# Editing a minibinder against a NERD domain protein

The target is a NERD domain-containing protein from Lactobacillus crispatus.

Target sequence: MKRKLSILIKELRNERELPKIKERILEKGKRPVGINKDFGKDMRTKYLIDNEKKIPHEIDLFYKKDDTLIIYDLKDYEIPFSLAALSKVKKKLNGEAGKLLRLKKLILENIDCFIEAIGFEFNKVNVGILLTRDINNVSNACGVDVLAIQEFNDHIGEYI

Starting binder: SNLVDEAERALERADVSFLARPPSSPAQRRALVEALRRAGEVELDGVRVSAEDVRELAALIAEGPGPDALRRVMRRVQ

Co-folded model of the target and the binder:
Amino acid sequence: MKRKLSILIKELRNERELPKIKERILEKGKRPVGINKDFGKDMRTKYLIDNEKKIPHEIDLFYKKDDTLIIYDLKDYEIPFSLAALSKVKKKLNGEAGKLLRLKKLILENIDCFIEAIGFEFNKVNVGILLTRDINNVSNACGVDVLAIQEFNDHIGEYI
Amino acid sequence: SNLVDEAERALERADVSFLARPPSSPAQRRALVEALRRAGEVELDGVRVSAEDVRELAALIAEGPGPDALRRVMRRVQ
């Protein structure tokens, strides 16, 4: 029960924050950007994703940077105050990064289908994780970018 | 009133499914928020839930997430 309430609060925070991030991206110039994209609503991308194990069909944030489709998932983890807690956060991040890397591979292998579903041309894909809380010593986990929303917002011109 | 009573019963059961059926009017949203704000610390299935967490839930609902946002949240919780 308390776990479901904690997850509910975290998900409601994410729904509050995602439109703000999209607005900040658009303030820096008109570009393709979206939030809460559900590839499961498109029949062809749904079929492709359903044939893969443990790939999410929803993504929190995407935008175009040059020829690259940029994808971020938003995560709200508590700041770890012990080595054991930090190890648990890193394990969760590695799992989420693995899912994102599998999605990246699927998109690149079926690029025309995903271009049509997302509504703009691209030929590269980068995946990453945005953290709502700044957690040190996790940025180099698992081969994807992991950064705090504060860093993204403060240096937005470097990331968009 | 019936709306306040419904919100209080849902909170007592800790049944987050009422968020999957979002308030259909501004009055229902206000009633739910008011009930959550009045609840304070609660005990759900033998687990104590802090007044701070309940207040944060109330504040998040008061910001007006739409039905689609609530449906997404409920799918992700379950």

All structures and binding changes here are computed predictions, unconfirmed by measurement.

## 1. Positions 45 and 74

If the binder took D to M at position 45 and M to I at position 74, binding would probably be compromised. The original residues only graze the target's M1 and L8, respectively, and the variant has no reliable pose to explain the decline. The starting design remains the incumbent.

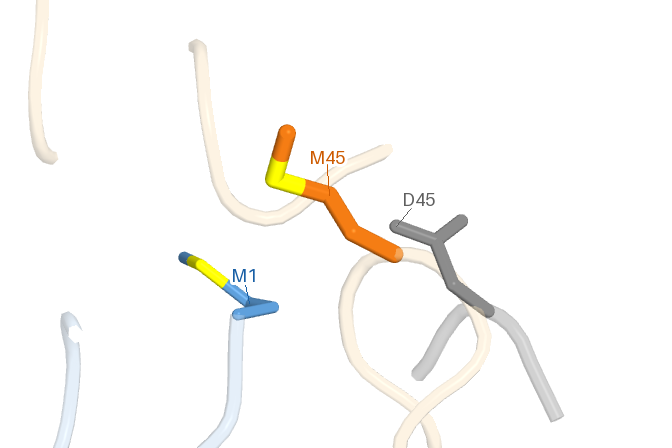
D to M at position 45 near target M1, with the old side chain gray, the new one orange and target residues blue. Here and below, any dashes link polar atoms that lie close in one sampled model; the text follows the consensus of the predictions, so the two can differ.

## 2. Positions 29, 46, 51 and 57

In this binder, R to Q at position 29, G to D at position 46, A to S at position 51 and L to V at position 57 are predicted to boost binding greatly. Only position 57 touches the target steadily. Leucine there rests against target L8, while valine meets L5, L8 and I9.

The binder's R48 also gains a backbone hydrogen bond with target K2, and its I61 reaches target L12, though its R75 loses a salt bridge to target E58. The shorter valine may let the helices settle together, but its contribution is not isolated. All four edits carry forward.

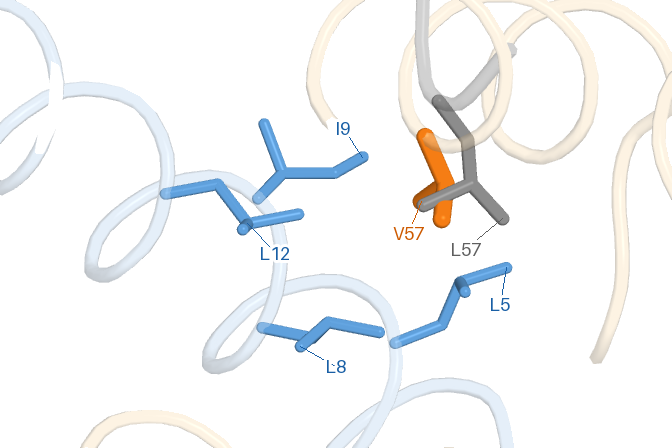
L to V at position 57, with target L5, L8, I9 and L12.

## 3. Positions 57 and 78

The variant with V to I at position 57 and Q to E at position 78 is predicted to perform worse than the incumbent. Isoleucine keeps valine's partners and adds target L12, while position 78 still just brushes target K4. However, the backbone bond to target K2 disappears, suggesting that the extra bulk changes how the binder sits.

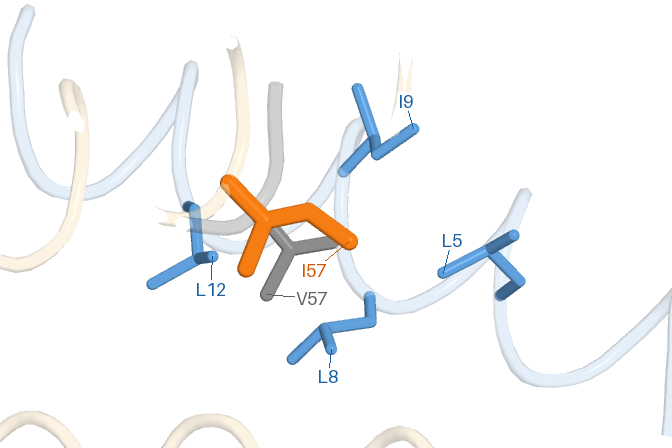
V to I at position 57, with target L5, L8, I9 and L12.

## 4. Positions 28, 46, 57 and 60

With Q to F at position 28, D to G at position 46, V to L at position 57 and L to Y at position 60, binding would probably be severely compromised. No dependable pose emerges. The incumbent's V57 and L60 together cover target L5, L8, I9, L12 and R13, so enlarging both may crowd that surface.

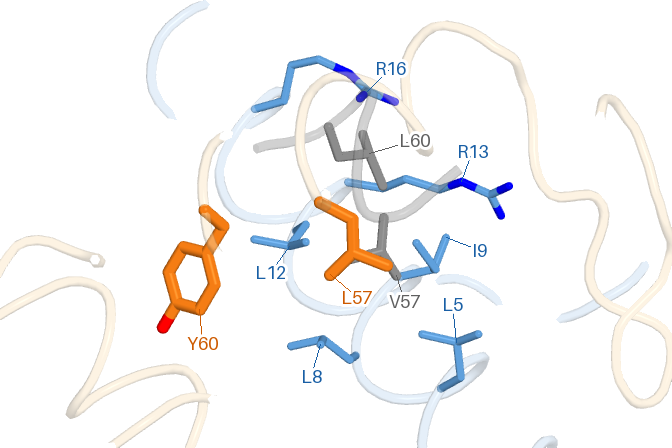
V to L at position 57 and L to Y at position 60, with target L5, L8, I9, L12, R13 and R16.

## 5. Positions 18, 49, 50 and 57

Together, F to L at position 18, V to I at position 49, S to G at position 50 and V to A at position 57 sharply reduce predicted binding. The binder's F18 and V57 both lie against target L8. Shrinking them could leave a hydrophobic gap, though the variant cannot be placed reliably enough to tell.

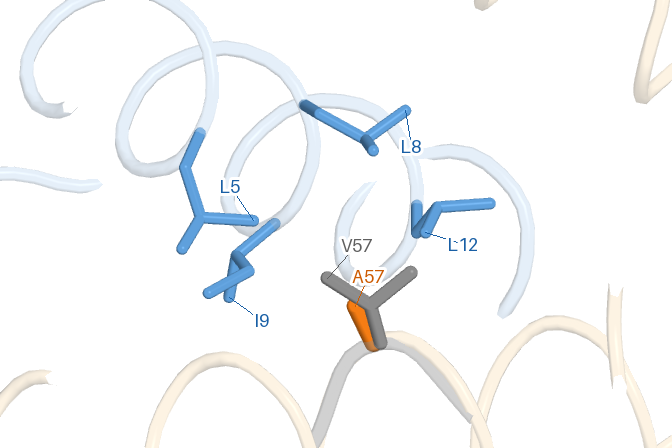
V to A at position 57, with target L5, L8, I9 and L12.

## 6. Positions 54 and 57

Against the target, the variant with V to I at position 54 and V to L at position 57 is expected to perform far worse than the incumbent. Position 54 only skims target L5 either way. Leucine at 57 keeps target L8 and I9 but loses L5, and the binder gives up both its backbone bond to target K2 and its I61 contact with target L12. Again, a larger residue seems to disturb neighboring contacts.

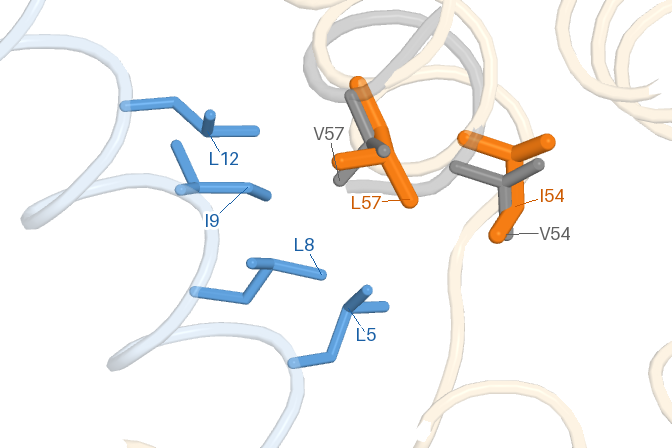
V to L at position 57 and V to I at position 54, with target L5, L8, I9 and L12.

## 7. Positions 70 and 73

If L to V at position 70 and V to A at position 73 were made, binding would probably improve. Position 70 stays at the fringe of target L12. Alanine at 73 keeps target E11 and L12 while releasing E15, and the binder's R75 regains its salt bridge to target E58. Smaller side chains may help this helix bring its arginines to the target's acidic patch. Both edits join the incumbent.

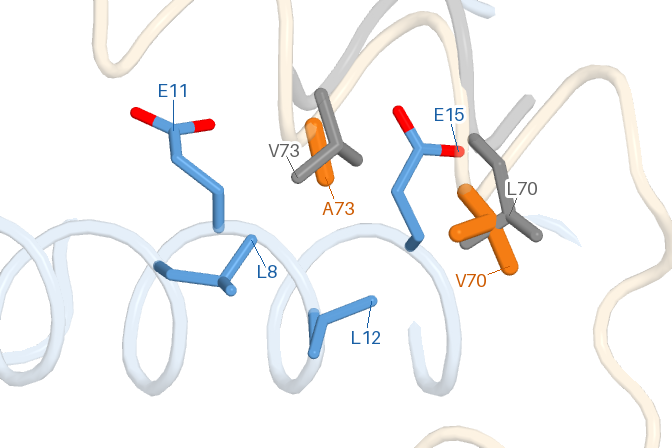
V to A at position 73 and L to V at position 70, with target L8, E11, L12 and E15.

## 8. Positions 22 and 28

In this binder, P to V at position 22 and Q to T at position 28 greatly reduce modelled binding. Neither site holds a steady target contact before or after. Elsewhere, the binder's V16, L19 and R48 lose contacts with target L5, K4 and K2, respectively, so any explanation is indirect.

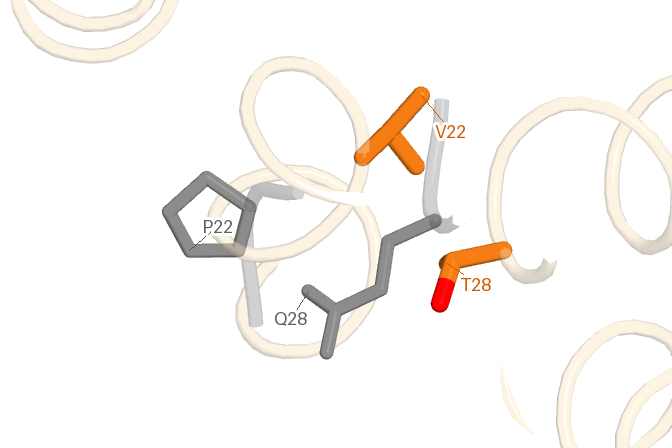
P to V at position 22 and Q to T at position 28, with the old binder laid onto the new pose and no target residue close enough to draw.

## 9. Positions 16, 49, 57 and 70

The variant with V to T at position 16, V to I at position 49, and V to L at positions 57 and 70 is predicted to perform far worse than the incumbent. Threonine at 16 loses target M1, but the larger residues add packing: 49 and 57 against target L5, and 70 against target L12. Meanwhile, the backbone bond to target K2 and the binder's I61 contact with target L12 vanish. More local packing apparently need not mean a better overall fit.

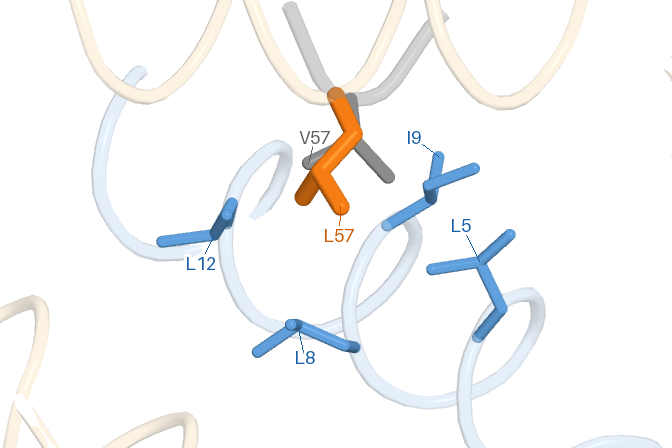
V to L at position 57, with target L5, L8, I9 and L12.

## 10. Positions 48 and 73

With R to K at position 48 and A to Q at position 73, binding would probably suffer badly. Lysine keeps arginine's charge but loses its hold on target M1 and K2. Glutamine hydrogen-bonds to target E15 but leaves L12, and the whole pose shifts. A long polar side chain may fit poorly where alanine sits.

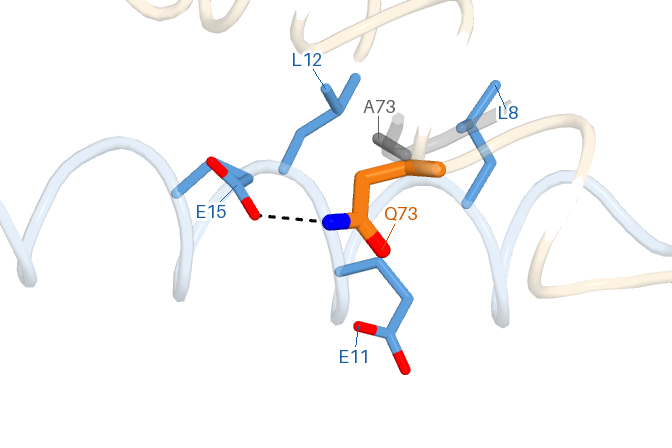
A to Q at position 73, with target L8, E11, L12 and E15.

## 11. Positions 48, 60, 73 and 76

Combining R to Q at position 48, L to Q at position 60, A to L at position 73 and R to E at position 76 steeply reduces predicted binding. There is no trustworthy pose. The incumbent's R76 forms salt bridges with target E11, E15 and E58, which would likely repel a glutamate. Losing the binder's hydrophobic L60 could also hurt, as could the other edits.

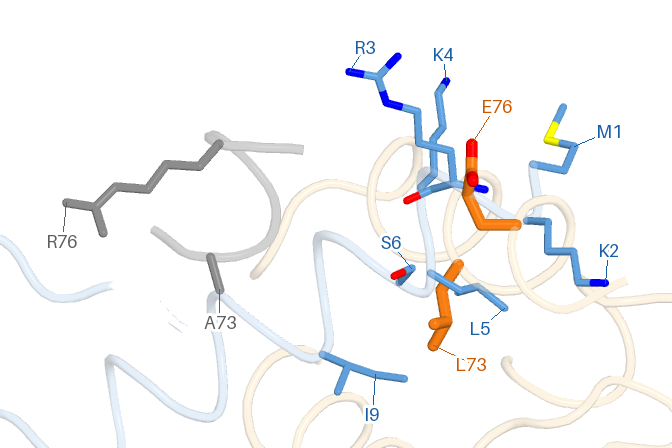
R to E at position 76 and A to L at position 73, with the variant laid onto the earlier pose and target M1 through S6 and I9 drawn.

## 12. Positions 51 and 57

Against the target, the variant with S to A at position 51 and V to L at position 57 is computed to perform far worse than the incumbent. Position 51 has no steady partner. Leucine adds target L5 to L8 and I9, yet the backbone bond to target K2 is lost once more. This strengthens the inference that leucine is too large here.

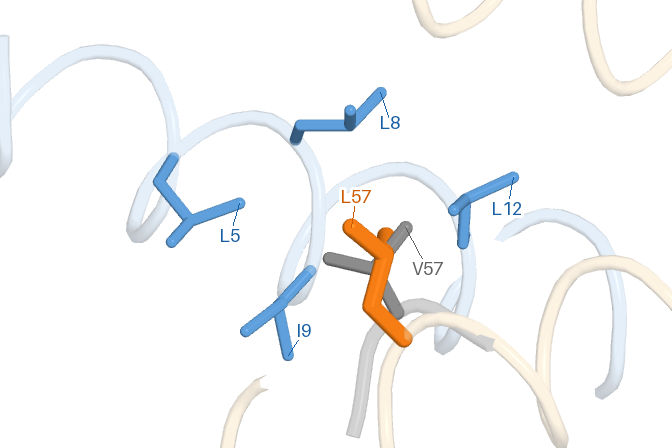
V to L at position 57, with target L5, L8, I9 and L12.

## 13. Positions 49, 53, 69 and 72

If V to A at position 49, D to Q at position 53, A to L at position 69 and R to K at position 72 were made, binding would probably be much weaker. Alanine at 49 meets target M1, glutamine adds a hydrogen bond to the target's K2 backbone, and leucine stays against target E15. Lysine trades arginine's salt bridge with target E15 for one with E58, which the binder's R75 loses. That rearranged charge network may outweigh the gains.

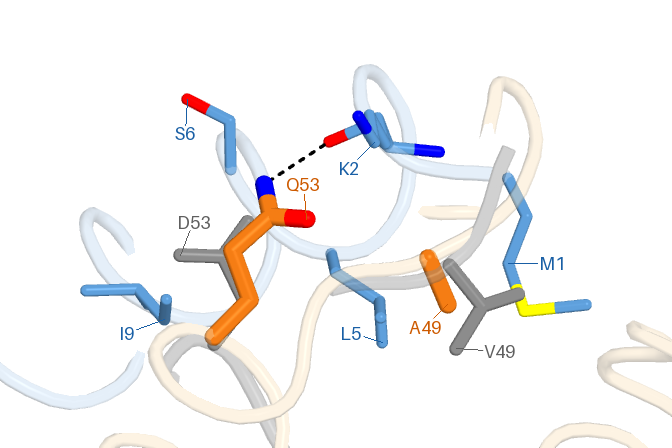
D to Q at position 53 and V to A at position 49, with target M1, K2, L5, S6 and I9.

## 14. Positions 48 and 69

In this binder, R to W at position 48 and A to H at position 69 are expected to reduce binding. Tryptophan preserves the contact with target M1 and the backbone bond to K2, while histidine adds a hydrogen bond to target E15. These contacts do not explain the decline.

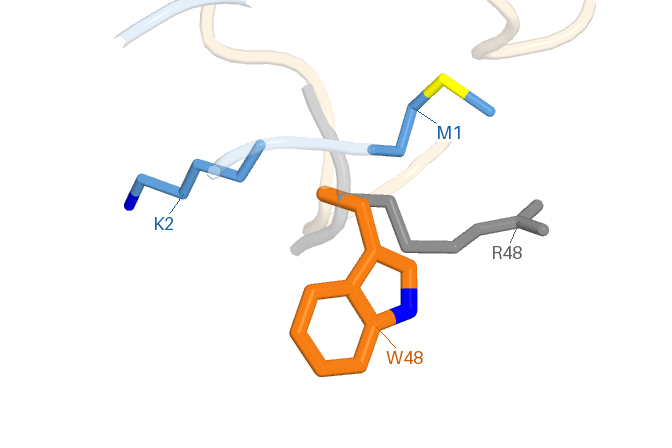
R to W at position 48, with target M1 and K2.

## 15. Positions 48 and 73

The variant with R to D at position 48 and A to L at position 73 is predicted to perform far worse than the incumbent. It cannot be positioned with confidence. Leucine may overfill alanine's space against target E11 and L12, while aspartate reverses a charge beside target M1 and K2. Either could be responsible.

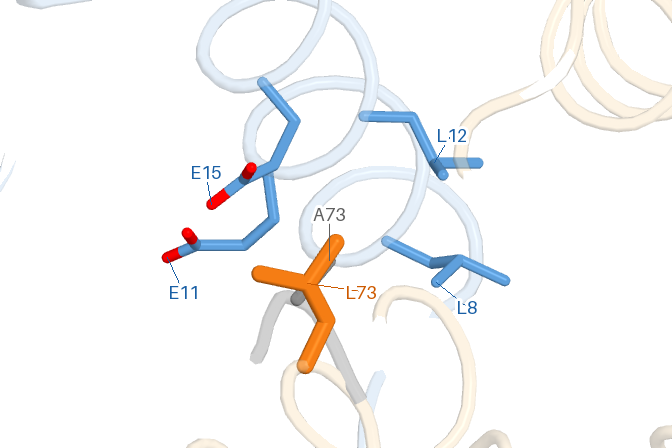
A to L at position 73, with target L8, E11, L12 and E15.

## 16. Positions 48 and 56

With R to A at position 48 and E to M at position 56, binding would probably be heavily compromised. Alanine loses target M1 and the backbone bond, merely grazing K2. Methionine still lies against target I9 but, being uncharged, cannot replace glutamate's salt bridge to target R13. Both losses plausibly contribute.

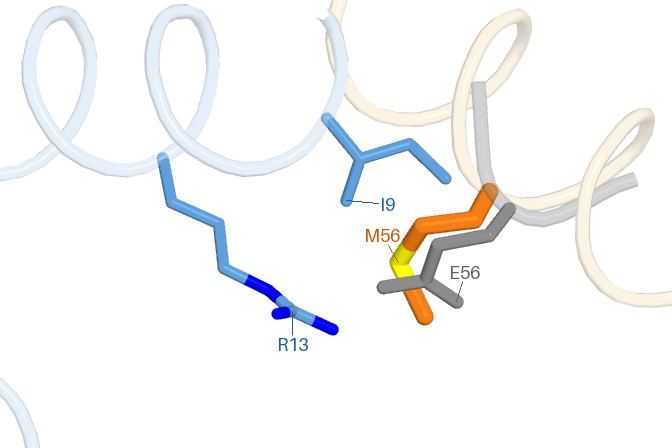
E to M at position 56, with target I9 and R13.

## 17. Positions 22 and 41

In this binder, P to V at position 22 and E to A at position 41 boost predicted binding. Position 22 still has no steady contact, while alanine at 41 now brushes target K4, L5 and L8. The binder's E43 gains a hydrogen bond to the target's K4 backbone, and its D46 forms a salt bridge with target R3. In exchange, its V16, L19 and R48 lose packing contacts.

Removing the glutamate may let the loop approach the target. The same edit at position 22 appears in the much poorer variant 8, which points toward position 41 without proving it. Both edits are kept.

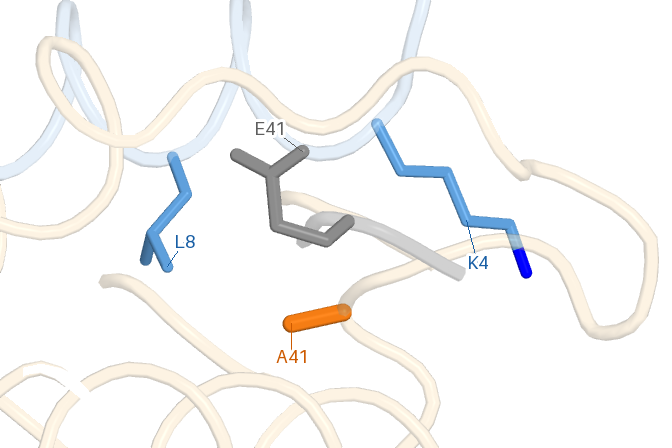
E to A at position 41, with target K4 and L8 and the old binder laid onto the new pose.

## What this target wants

Variant 17 is the best design overall, with a confidently modelled interface and far better predicted binding than the start.

Final binder: SNLVDEAERALERADVSFLARVPSSPAQQRALVEALRRAGAVELDDVRVSSEDVREVAALIAEGPGPDAVRRAMRRVQ

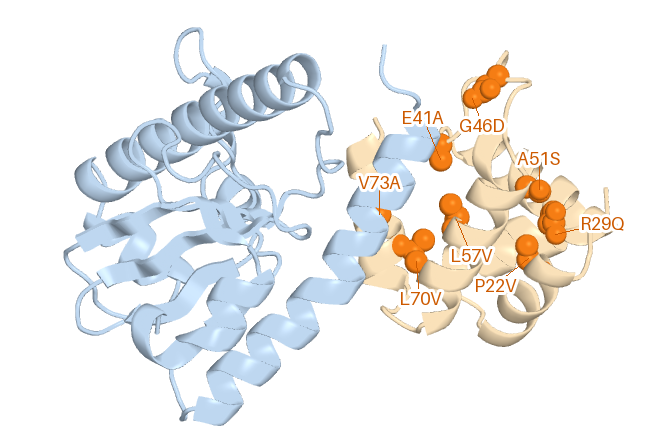
The final complex, with the target pale blue, the binder pale orange and side chains that differ from the start as orange spheres.

The predictions favor a close hydrophobic fit around the target's L8, I9 and L12, supplied by the binder's V57, L60, I61, A73, M74 and V77. Size appears important: the best designs have valine at 57 and alanine at 73, and every variant moving away from these fares worse, although always alongside other edits.

Around that core, they favor complementary charges. The binder's R72, R75 and R76 face the target's acidic E11, E15, E58 and D60. Its E56 pairs with target R13, and its D46 and D53 with target R3. A small residue at binder position 41 may help the neighboring E43 reach the target's backbone.

The predictions argue against extra bulk at binder positions 57 and 73, and against replacing L60, R48 or the salt-bridging E56, R72 and R76. They also discourage judging an edit by its new contacts alone, since a local gain often comes with a loss elsewhere.